Researcher: A target tryptophan lines a largely aromatic pocket, where it meets a tryptophan from the binder. The target is an (S)-ureidoglycine aminohydrolase cupin domain-containing protein from Alphaproteobacteria, and the design is a 73-residue minibinder.

The target sequence is: MSAPETGLFNPNPSDNWKPVEGSPTMKTWLEFQTADKTMVTGTWHSTTGTWHSENTPYHEYIYLIAGAIELTADGGETVSVKAGDAFMVEAGFTGTWKVTEPVQKRFCLRLA

The starting design is: MKFTVKTFDKNGKLLFKQEFEILNKPSRISLIWVAHHAGSSPEYTYKVFDKDGKLIEELNYKEFLEWLESLRN

Predicted structure:
């Protein structure tokens, strides 16, 4: 049983996504949401380069339509994903997304 | 709704630019996505452009979060 969506929007100032290598850019489409507003689906595109995510604020299920990413948790192992792969990035993830080929991903988010 | 956010450091240097399109009425989780990807720092400033490239908002960090929340209305 999930809590109702009654909280104010209040992100943690240190919880953010930023470019750390190259000059990547991105586009986001937030497309659908469940009636209880606990899940959102969408599409994300990124050019090549590296992003760092600090304390990812949701669980994210991902299917890569195109491209390739090397995902590395800070202090952890690198996992390579490419077009046709599906995977999960769980809430709390702190690490890099190295986009080695331009990415198109489909995603589904759930509140942590 | 469709908008572009440009994020600037305390010295006015453009850090990054991001396009967002929200197809449903925004919810808390959709705003969390936007804030996360636009960058969250008290020292940042933000310029928001509409779908036609027209500047519609110039905001400090607190004002940016308030503007995002207003999209749920």
């Amino acid at each position: 049983m999930s809590a109702p969506e009654t909280g104010l929007f209040n992100p943690n100032p240190s919880d953010n996504w930023k470019p750390v290598e190259g000059s990547p850019t991105m586009k986001t489409w937030l497309e659908f949401q469940t009636a209880d507003k606990t899940m959102v689906t969408g599409t994300w595109h990124s050019t090549t380069g590296t992003w760092h995510s600090e304390n990812t604020p949701y669980h994210e299920y991902i299917y890569l339509i195109a491209g390739a990413i090397e995902l590395t948790a800070d202090g952890g192992e690198t996992v390579s994903v490419k077009a046709g792969d599906a995977f999960m990035v769980e809430a709390g993830f702190t690490g890099t997304w190295k986009v080695t080929e331009p990415v198109q991903k489909r995603f589904c988010l759930r509140l942590a | 709704m469709k908008f572009t956010v440009k994020t600037f450091d305390k010295n006015g240097k453009l850090l990054f630019k991001q396009e967002f399109e929200i197809l449903n009425k925004p919810s808390r989780i959709s705003l969390i996505w936007v804030a996360h990807h636009a960058g969250s720092s008290p020292e940042y400033t933000y310029k928001v452009f509409d779908k036609d490239g027209k500047l519609i908002e110039e905001l400090n960090y607190k004002e940016f979060l308030e503007w995002l929340e207003s999209l749920r209305n």

How do they fit together?

Modeller: None of these binders has been made or assayed, so every structure and outcome is computed rather than measured. The binder's second strand pairs with the target strand carrying T28 and L30, and the following loop passes target Q33. The binder's first helix sets I29, W33, H36 and H37 against the target's sheet, while its second helix lies along the target's N-terminal loop.

Researcher: What does W33F do in the binder's first helix?

Modeller: It is a predicted loss, so the starting design remains the current lead. Binder W33 nestles among target T28, L30, W44, Y58, F107 and L109 and hydrogen bonds to T28. Phenylalanine keeps most of these neighbours, but it no longer reaches W44 and has no ring NH to donate to T28, which probably explains the cost.

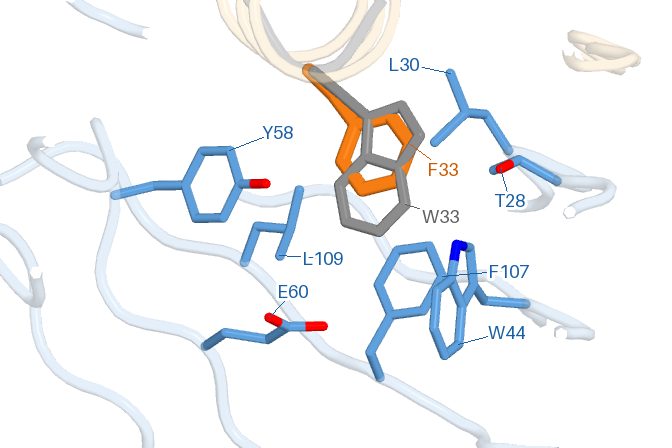
W33F among target T28, W44, Y58 and F107, with the old side chain gray, the new one orange and target residues blue. The close-ups each come from a single predicted structure, whose polar contacts are dashed; some don't hold up in repeat predictions, and the text doesn't count them.

Researcher: And K25R, in the loop before that helix?

Modeller: That is computed to be strongly unfavorable. Binder K25 hydrogen bonds to target Q33 through its backbone, and with arginine the binder has no reliable placement. Arginine retains both the charge and the backbone groups, so the contacts don't explain the result.

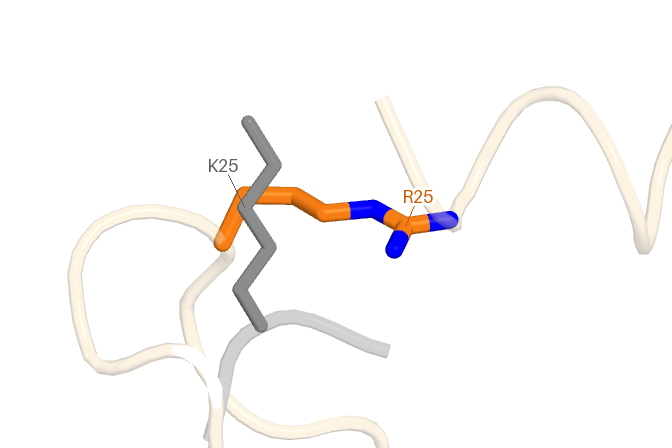
K25R, overlaid on the earlier design's pose.

Researcher: How does A35S fare, in the first helix?

Modeller: It brings a large predicted loss. Binder A35 rests against target F9 and P11, whereas the serine candidate cannot be positioned with confidence. A hydroxyl may suit that nonpolar patch poorly, and serine also favors helices less than alanine does.

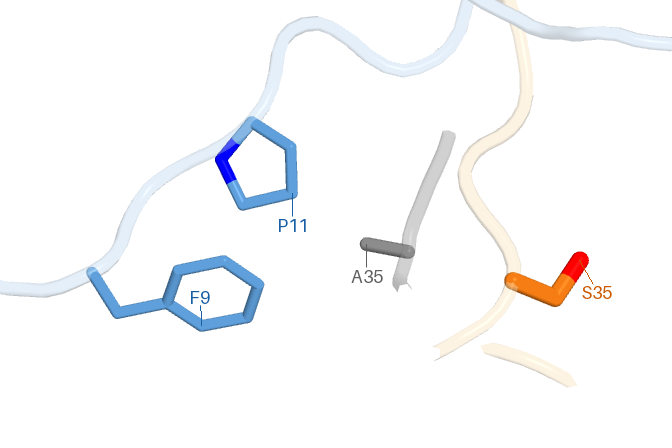
A35S on the earlier pose, beside target F9 and P11.

Researcher: What about two loop changes together, N24Y and G39A?

Modeller: The pair is predicted to be very harmful. Binder N24 hydrogen bonds to the backbone of target E31 and touches Q33, while binder G39 only grazes target N16 and W17. No dependable complex emerges. Tyrosine could be too bulky, or the loop could need glycine's flexibility, but neither change is isolated.

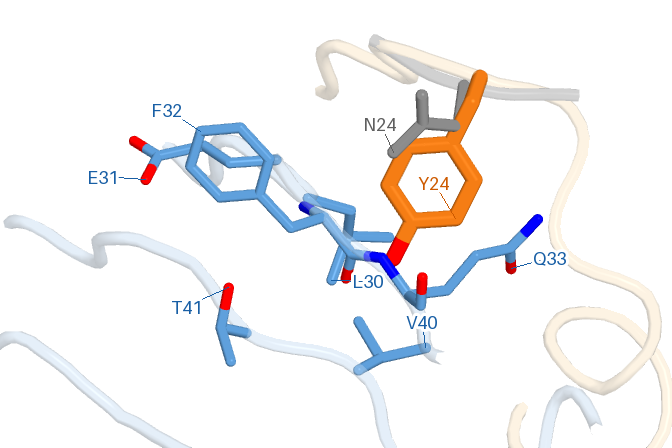
N24Y on the earlier pose, near target L30, E31, Q33 and V40.

Researcher: And N24H alone?

Modeller: This is computed to be favorable, and the candidate becomes the current lead. Histidine preserves the hydrogen bond to target E31 and the contact with Q33, and adds packing against target L30 and V40. A compact polar ring seems able to do both jobs. The gain comes even though binder R28, L31 and A35 give up contacts with the target's N-terminal loop.

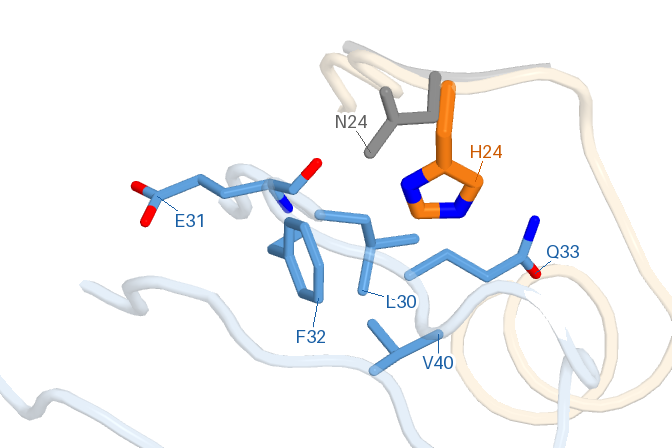
N24H beside target L30, E31, Q33 and V40.

Researcher: What happens with R72L, in the second helix?

Modeller: It is predicted to be harmless, with no real gain, and is not carried forward. In the current lead, binder R72 has no consistent partner, and leucine merely brushes target L8. Binder L31 and L68 pick up target F9 without apparent benefit. Position 72 looks peripheral.

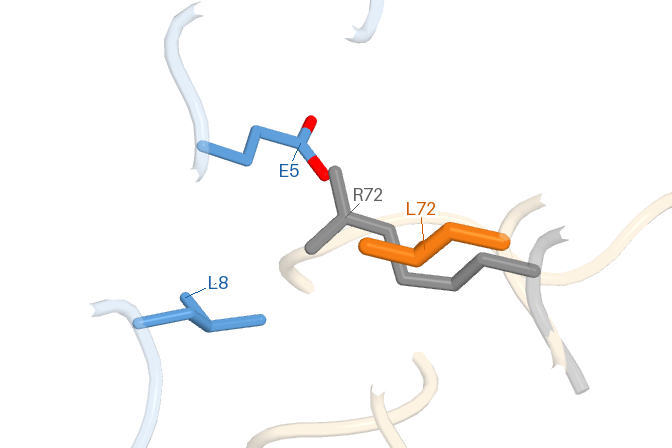
R72L near target E5 and L8.

Researcher: Back in the loop, what does H24R do?

Modeller: The result is a predicted loss. Arginine lies against target F32, abandoning histidine's packing with L30, Q33 and V40 and its hydrogen bond to the E31 backbone. Both asparagine and histidine make that bond, which suggests a short donor fits here better than a long, flexible one.

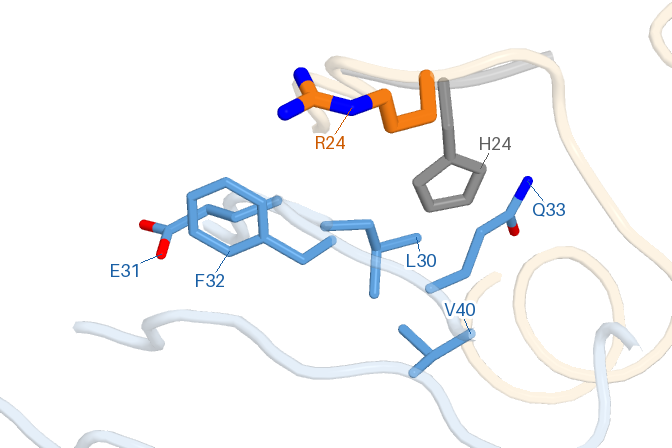
H24R with target L30, E31, F32, Q33 and V40.

Researcher: How about H36Q, in the first helix?

Modeller: It is computed to be neutral, so histidine stays. Binder H36 sits against target W17 and P57 and hydrogen bonds to S53. Glutamine keeps P57, touches N16 and Y58, and hydrogen bonds to Y58, while its backbone bonds to that of target W17. One polar arrangement apparently substitutes for another.

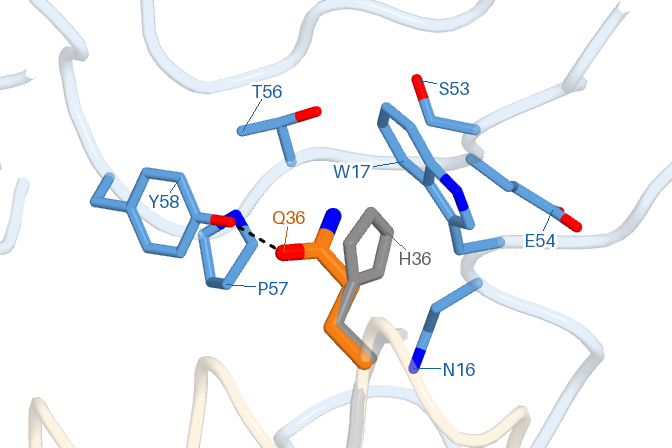
H36Q among target N16, W17, S53, P57 and Y58.

Researcher: What of K25N in the loop with S30W in the first helix?

Modeller: Together they give a large predicted loss. Binder N25 keeps the backbone bond to target Q33, and the new tryptophan presses against target L30 and V40, where serine made little contact. However, binder L23 and H24 lose their hydrogen bonds to the backbone of target L30 and E31. The big ring may crowd the loop away, though K25N could also contribute.

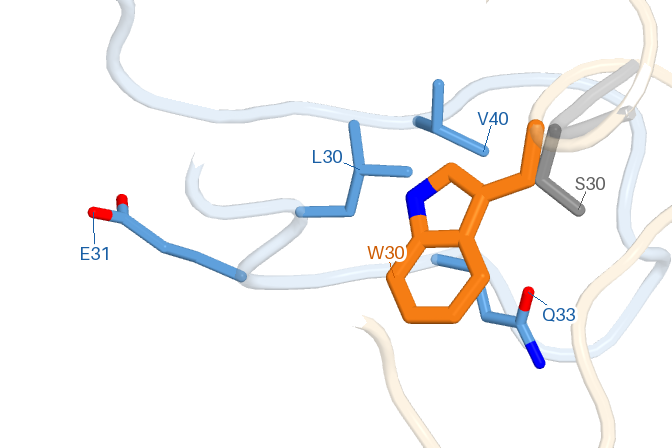
S30W beside target L30, E31, Q33 and V40.

Researcher: And K25Y combined with A35N, again loop and helix?

Modeller: That candidate is computed to be highly unfavorable. In the current lead, binder K25 makes its backbone bond to target Q33, and binder A35 has no lasting contact. With both replaced, the binder's position is uncertain. Each site has also fared badly with a different single change, for reasons these sparse contacts leave unclear.

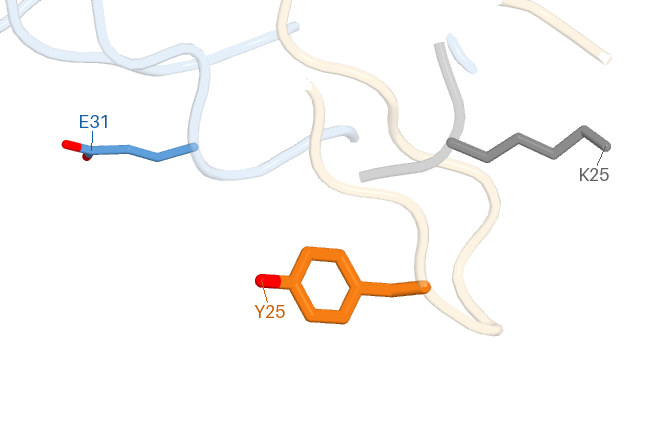
K25Y on the earlier pose, near target E31.

Researcher: What follows from W33D and Y61M, one in each helix?

Modeller: A large loss is predicted. Binder W33 fills the pocket by target W44, Y58 and F107, whereas binder Y61 hardly reaches target P13. The candidate has no trustworthy bound arrangement. Putting a small, charged aspartate in a mostly nonpolar pocket is the likelier cause, consistent with W33F, although methionine's share is unknown.

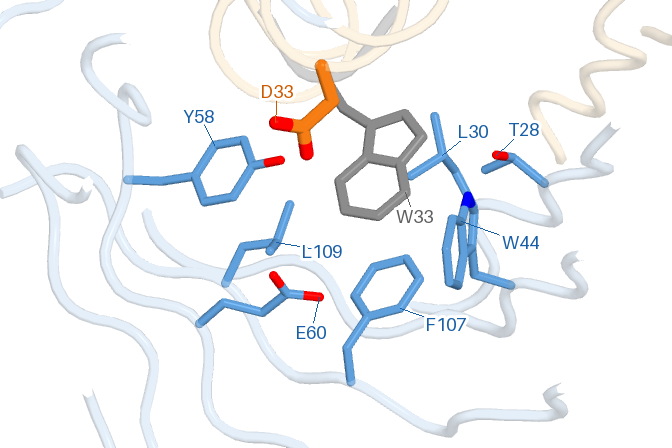
W33D on the earlier pose, among target T28, W44, Y58, E60 and F107.

Researcher: How does H36N compare with the current lead?

Modeller: It is predicted to be very harmful. Histidine's contacts with target W17, P57 and S53 give way to an unresolved placement. Since glutamine is tolerated and carries the same amide, asparagine may simply be too short to reach a polar partner from this helix.

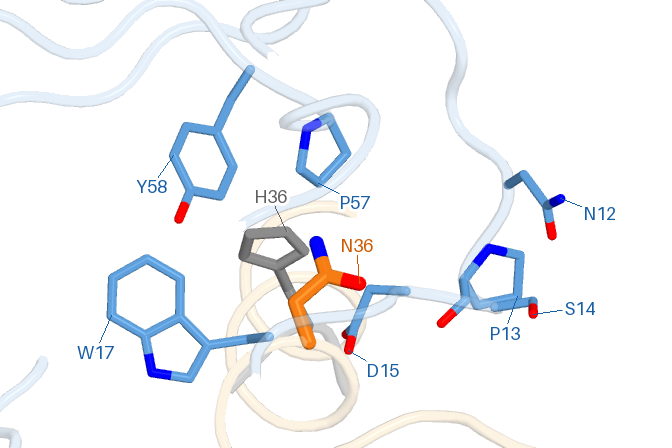
H36N on the earlier pose, near target W17, P57 and Y58.

Researcher: In the second strand, what do F16Y and E21P do?

Modeller: They are computed to be strongly unfavorable. Binder F16 touches target P19, while binder E21 pairs its backbone with target T28 and L30 and also hydrogen bonds to W29. The candidate finds no convincing fit. Proline lacks the backbone NH that strand pairing uses, making it the natural suspect, but its effect cannot be separated from tyrosine's.

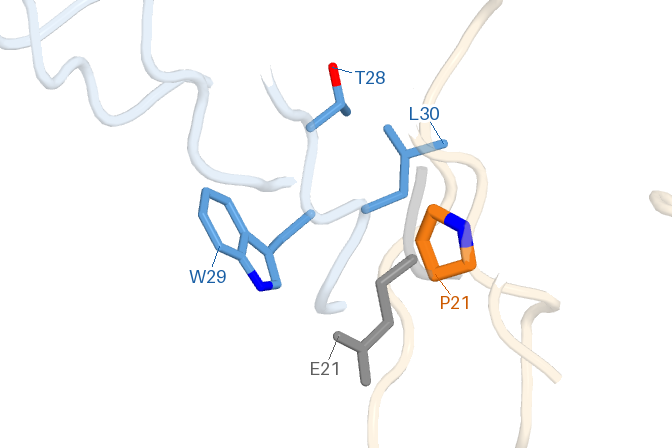
E21P on the earlier pose, opposite target T28, W29 and L30.

Researcher: And I29Y, early in the first helix?

Modeller: That is a large predicted loss. Binder I29 tucks against target M39, V40, L109, R110 and L111. Tyrosine retains V40 and L111 and reaches T38, but lets go of the rest. Its long, rigid ring probably cannot settle into the same hollow.

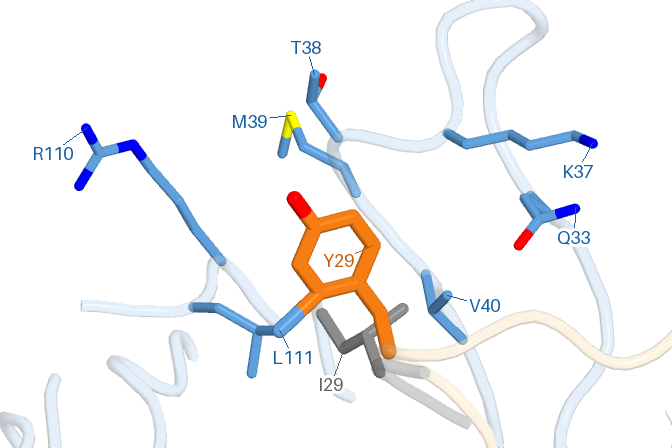
I29Y among target T38, M39, V40, R110 and L111.

Researcher: What about I22W in the strand with H37Y in the first helix?

Modeller: The combination is predicted to be very harmful. Binder W22 still meets target L30. Binder Y37 keeps histidine's contacts with target W17 and M26, adding W44 and a hydrogen bond to K105. Yet binder F20 loses target T28, and binder H24 loses target L30 and V40. The extra bulk may disturb nearby packing, though neither change can be singled out.

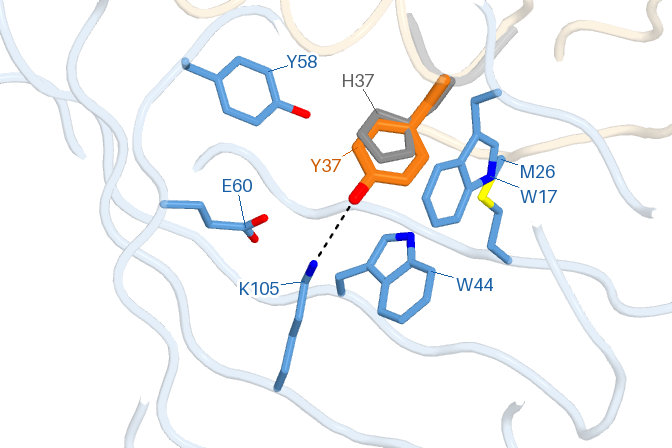
H37Y with target W17, M26, W44 and K105.

Researcher: And I22L with H37S, at the same positions?

Modeller: This pair is computed to be unfavorable. Leucine maintains the contact with target L30, but serine scarcely reaches target W17 and M26. The binder's loop gains contacts with target F32 and Q33, while binder L23 and H24 lose their hydrogen bonds to target L30 and E31. Either the thinner helix packing or the rearranged loop could be responsible.

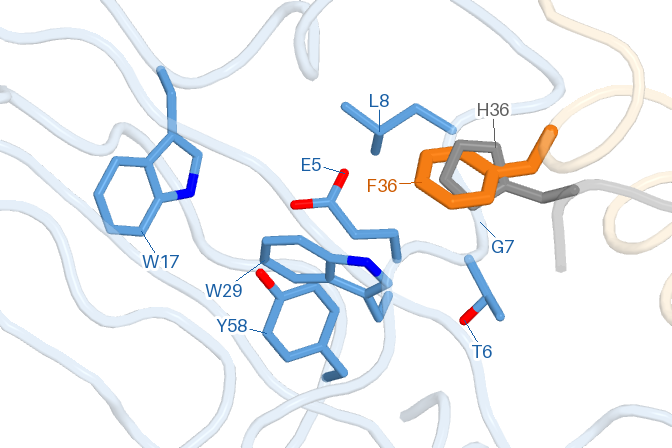
H36F with target W17, W29 and Y58.

Researcher: What does I29L do?

Modeller: Before that, the order needs correcting: the H36F candidate, in the first helix, comes ahead of I22L with H37S. H36F brings a large predicted loss. Phenylalanine holds none of histidine's contacts with target W17, P57 and S53, the binder shifts, and binder L23 and H24 lose their bonds to the target backbone. Position 36 seems to need both polarity and reach. Neither candidate is carried forward.

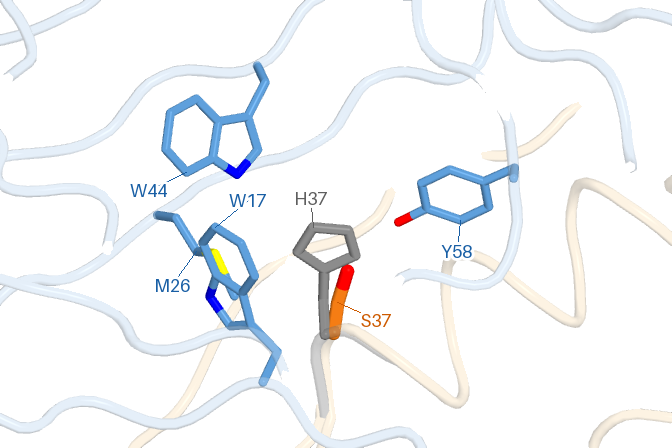
H37S near target W17, M26, W44 and Y58.

Researcher: Then I29L, in the first helix?

Modeller: It is predicted to be helpful and joins N24H in the current lead. Leucine keeps isoleucine's contacts with target M39, V40, L109, R110 and L111 and also reaches Y58. Moving the branch point appears to improve the fit without tyrosine's bulk, and leucine's greater preference for helices may contribute.

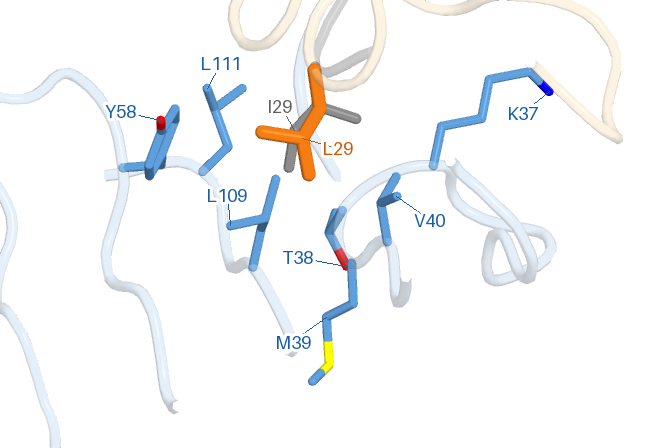
I29L among target M39, V40, Y58, L109 and L111.

Researcher: How do F16V and Q18N fare, in the second strand?

Modeller: They give a predicted gain, and both are kept. Binder F16 lies against target K18 and P19, whereas valine meets target P24 and M26. Binder N18 touches target M26, as glutamine does. Between them, binder K17 gains a backbone hydrogen bond with target P24, while binder L29 loses target R110. Smaller side chains may let the strands pair further, but the credit belongs to the two changes jointly.

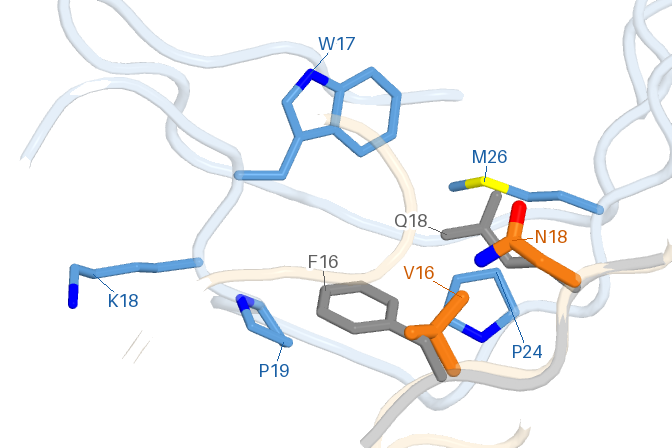
F16V and Q18N beside target K18, P19, P24 and M26.

Researcher: Which design is best overall?

Modeller: The one carrying F16V, Q18N, N24H and I29L, a large predicted gain over the start with a confidently modelled interface. Its sequence is: MKFTVKTFDKNGKLLVKNEFEILHKPSRLSLIWVAHHAGSSPEYTYKVFDKDGKLIEELNYKEFLEWLESLRN

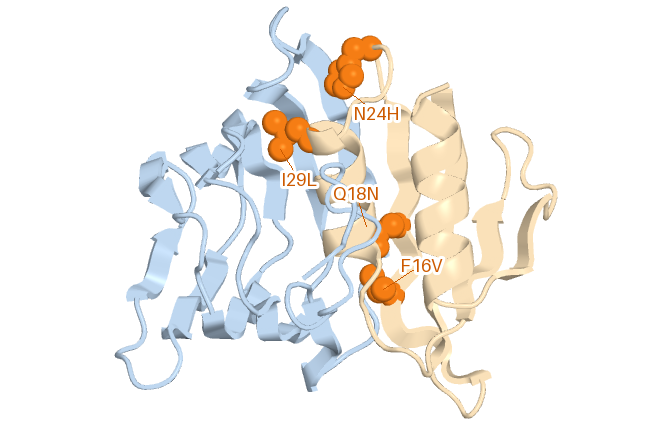
The final complex, with the target pale blue, the binder pale orange and side chains that differ from the start as orange spheres.

Researcher: What does this target want from a binder?

Modeller: The predictions favor backbone pairing from binder K17 through L23, along target P24 to L30, with compact residues at binder positions 16 and 18. In the binder's loop, they favor histidine at 24, which combines a hydrogen bond with packing. On its first helix, they favor leucine at 29, tryptophan at 33 to fill the pocket and bond to target T28, and a polar residue with enough reach at 36, either histidine or glutamine.

They argue against arginine at binder position 24, tyrosine at 29, smaller residues at 33, and asparagine or phenylalanine at 36. They also favor leaving binder K25 and A35 alone, despite their sparse contacts. Less certainly, because those changes come in pairs, they disfavor proline in the pairing strand, tryptophan at 22 or 30, and replacing H37. Added contacts do not appear to pay when they cost the loop its hydrogen bonds to the target's backbone.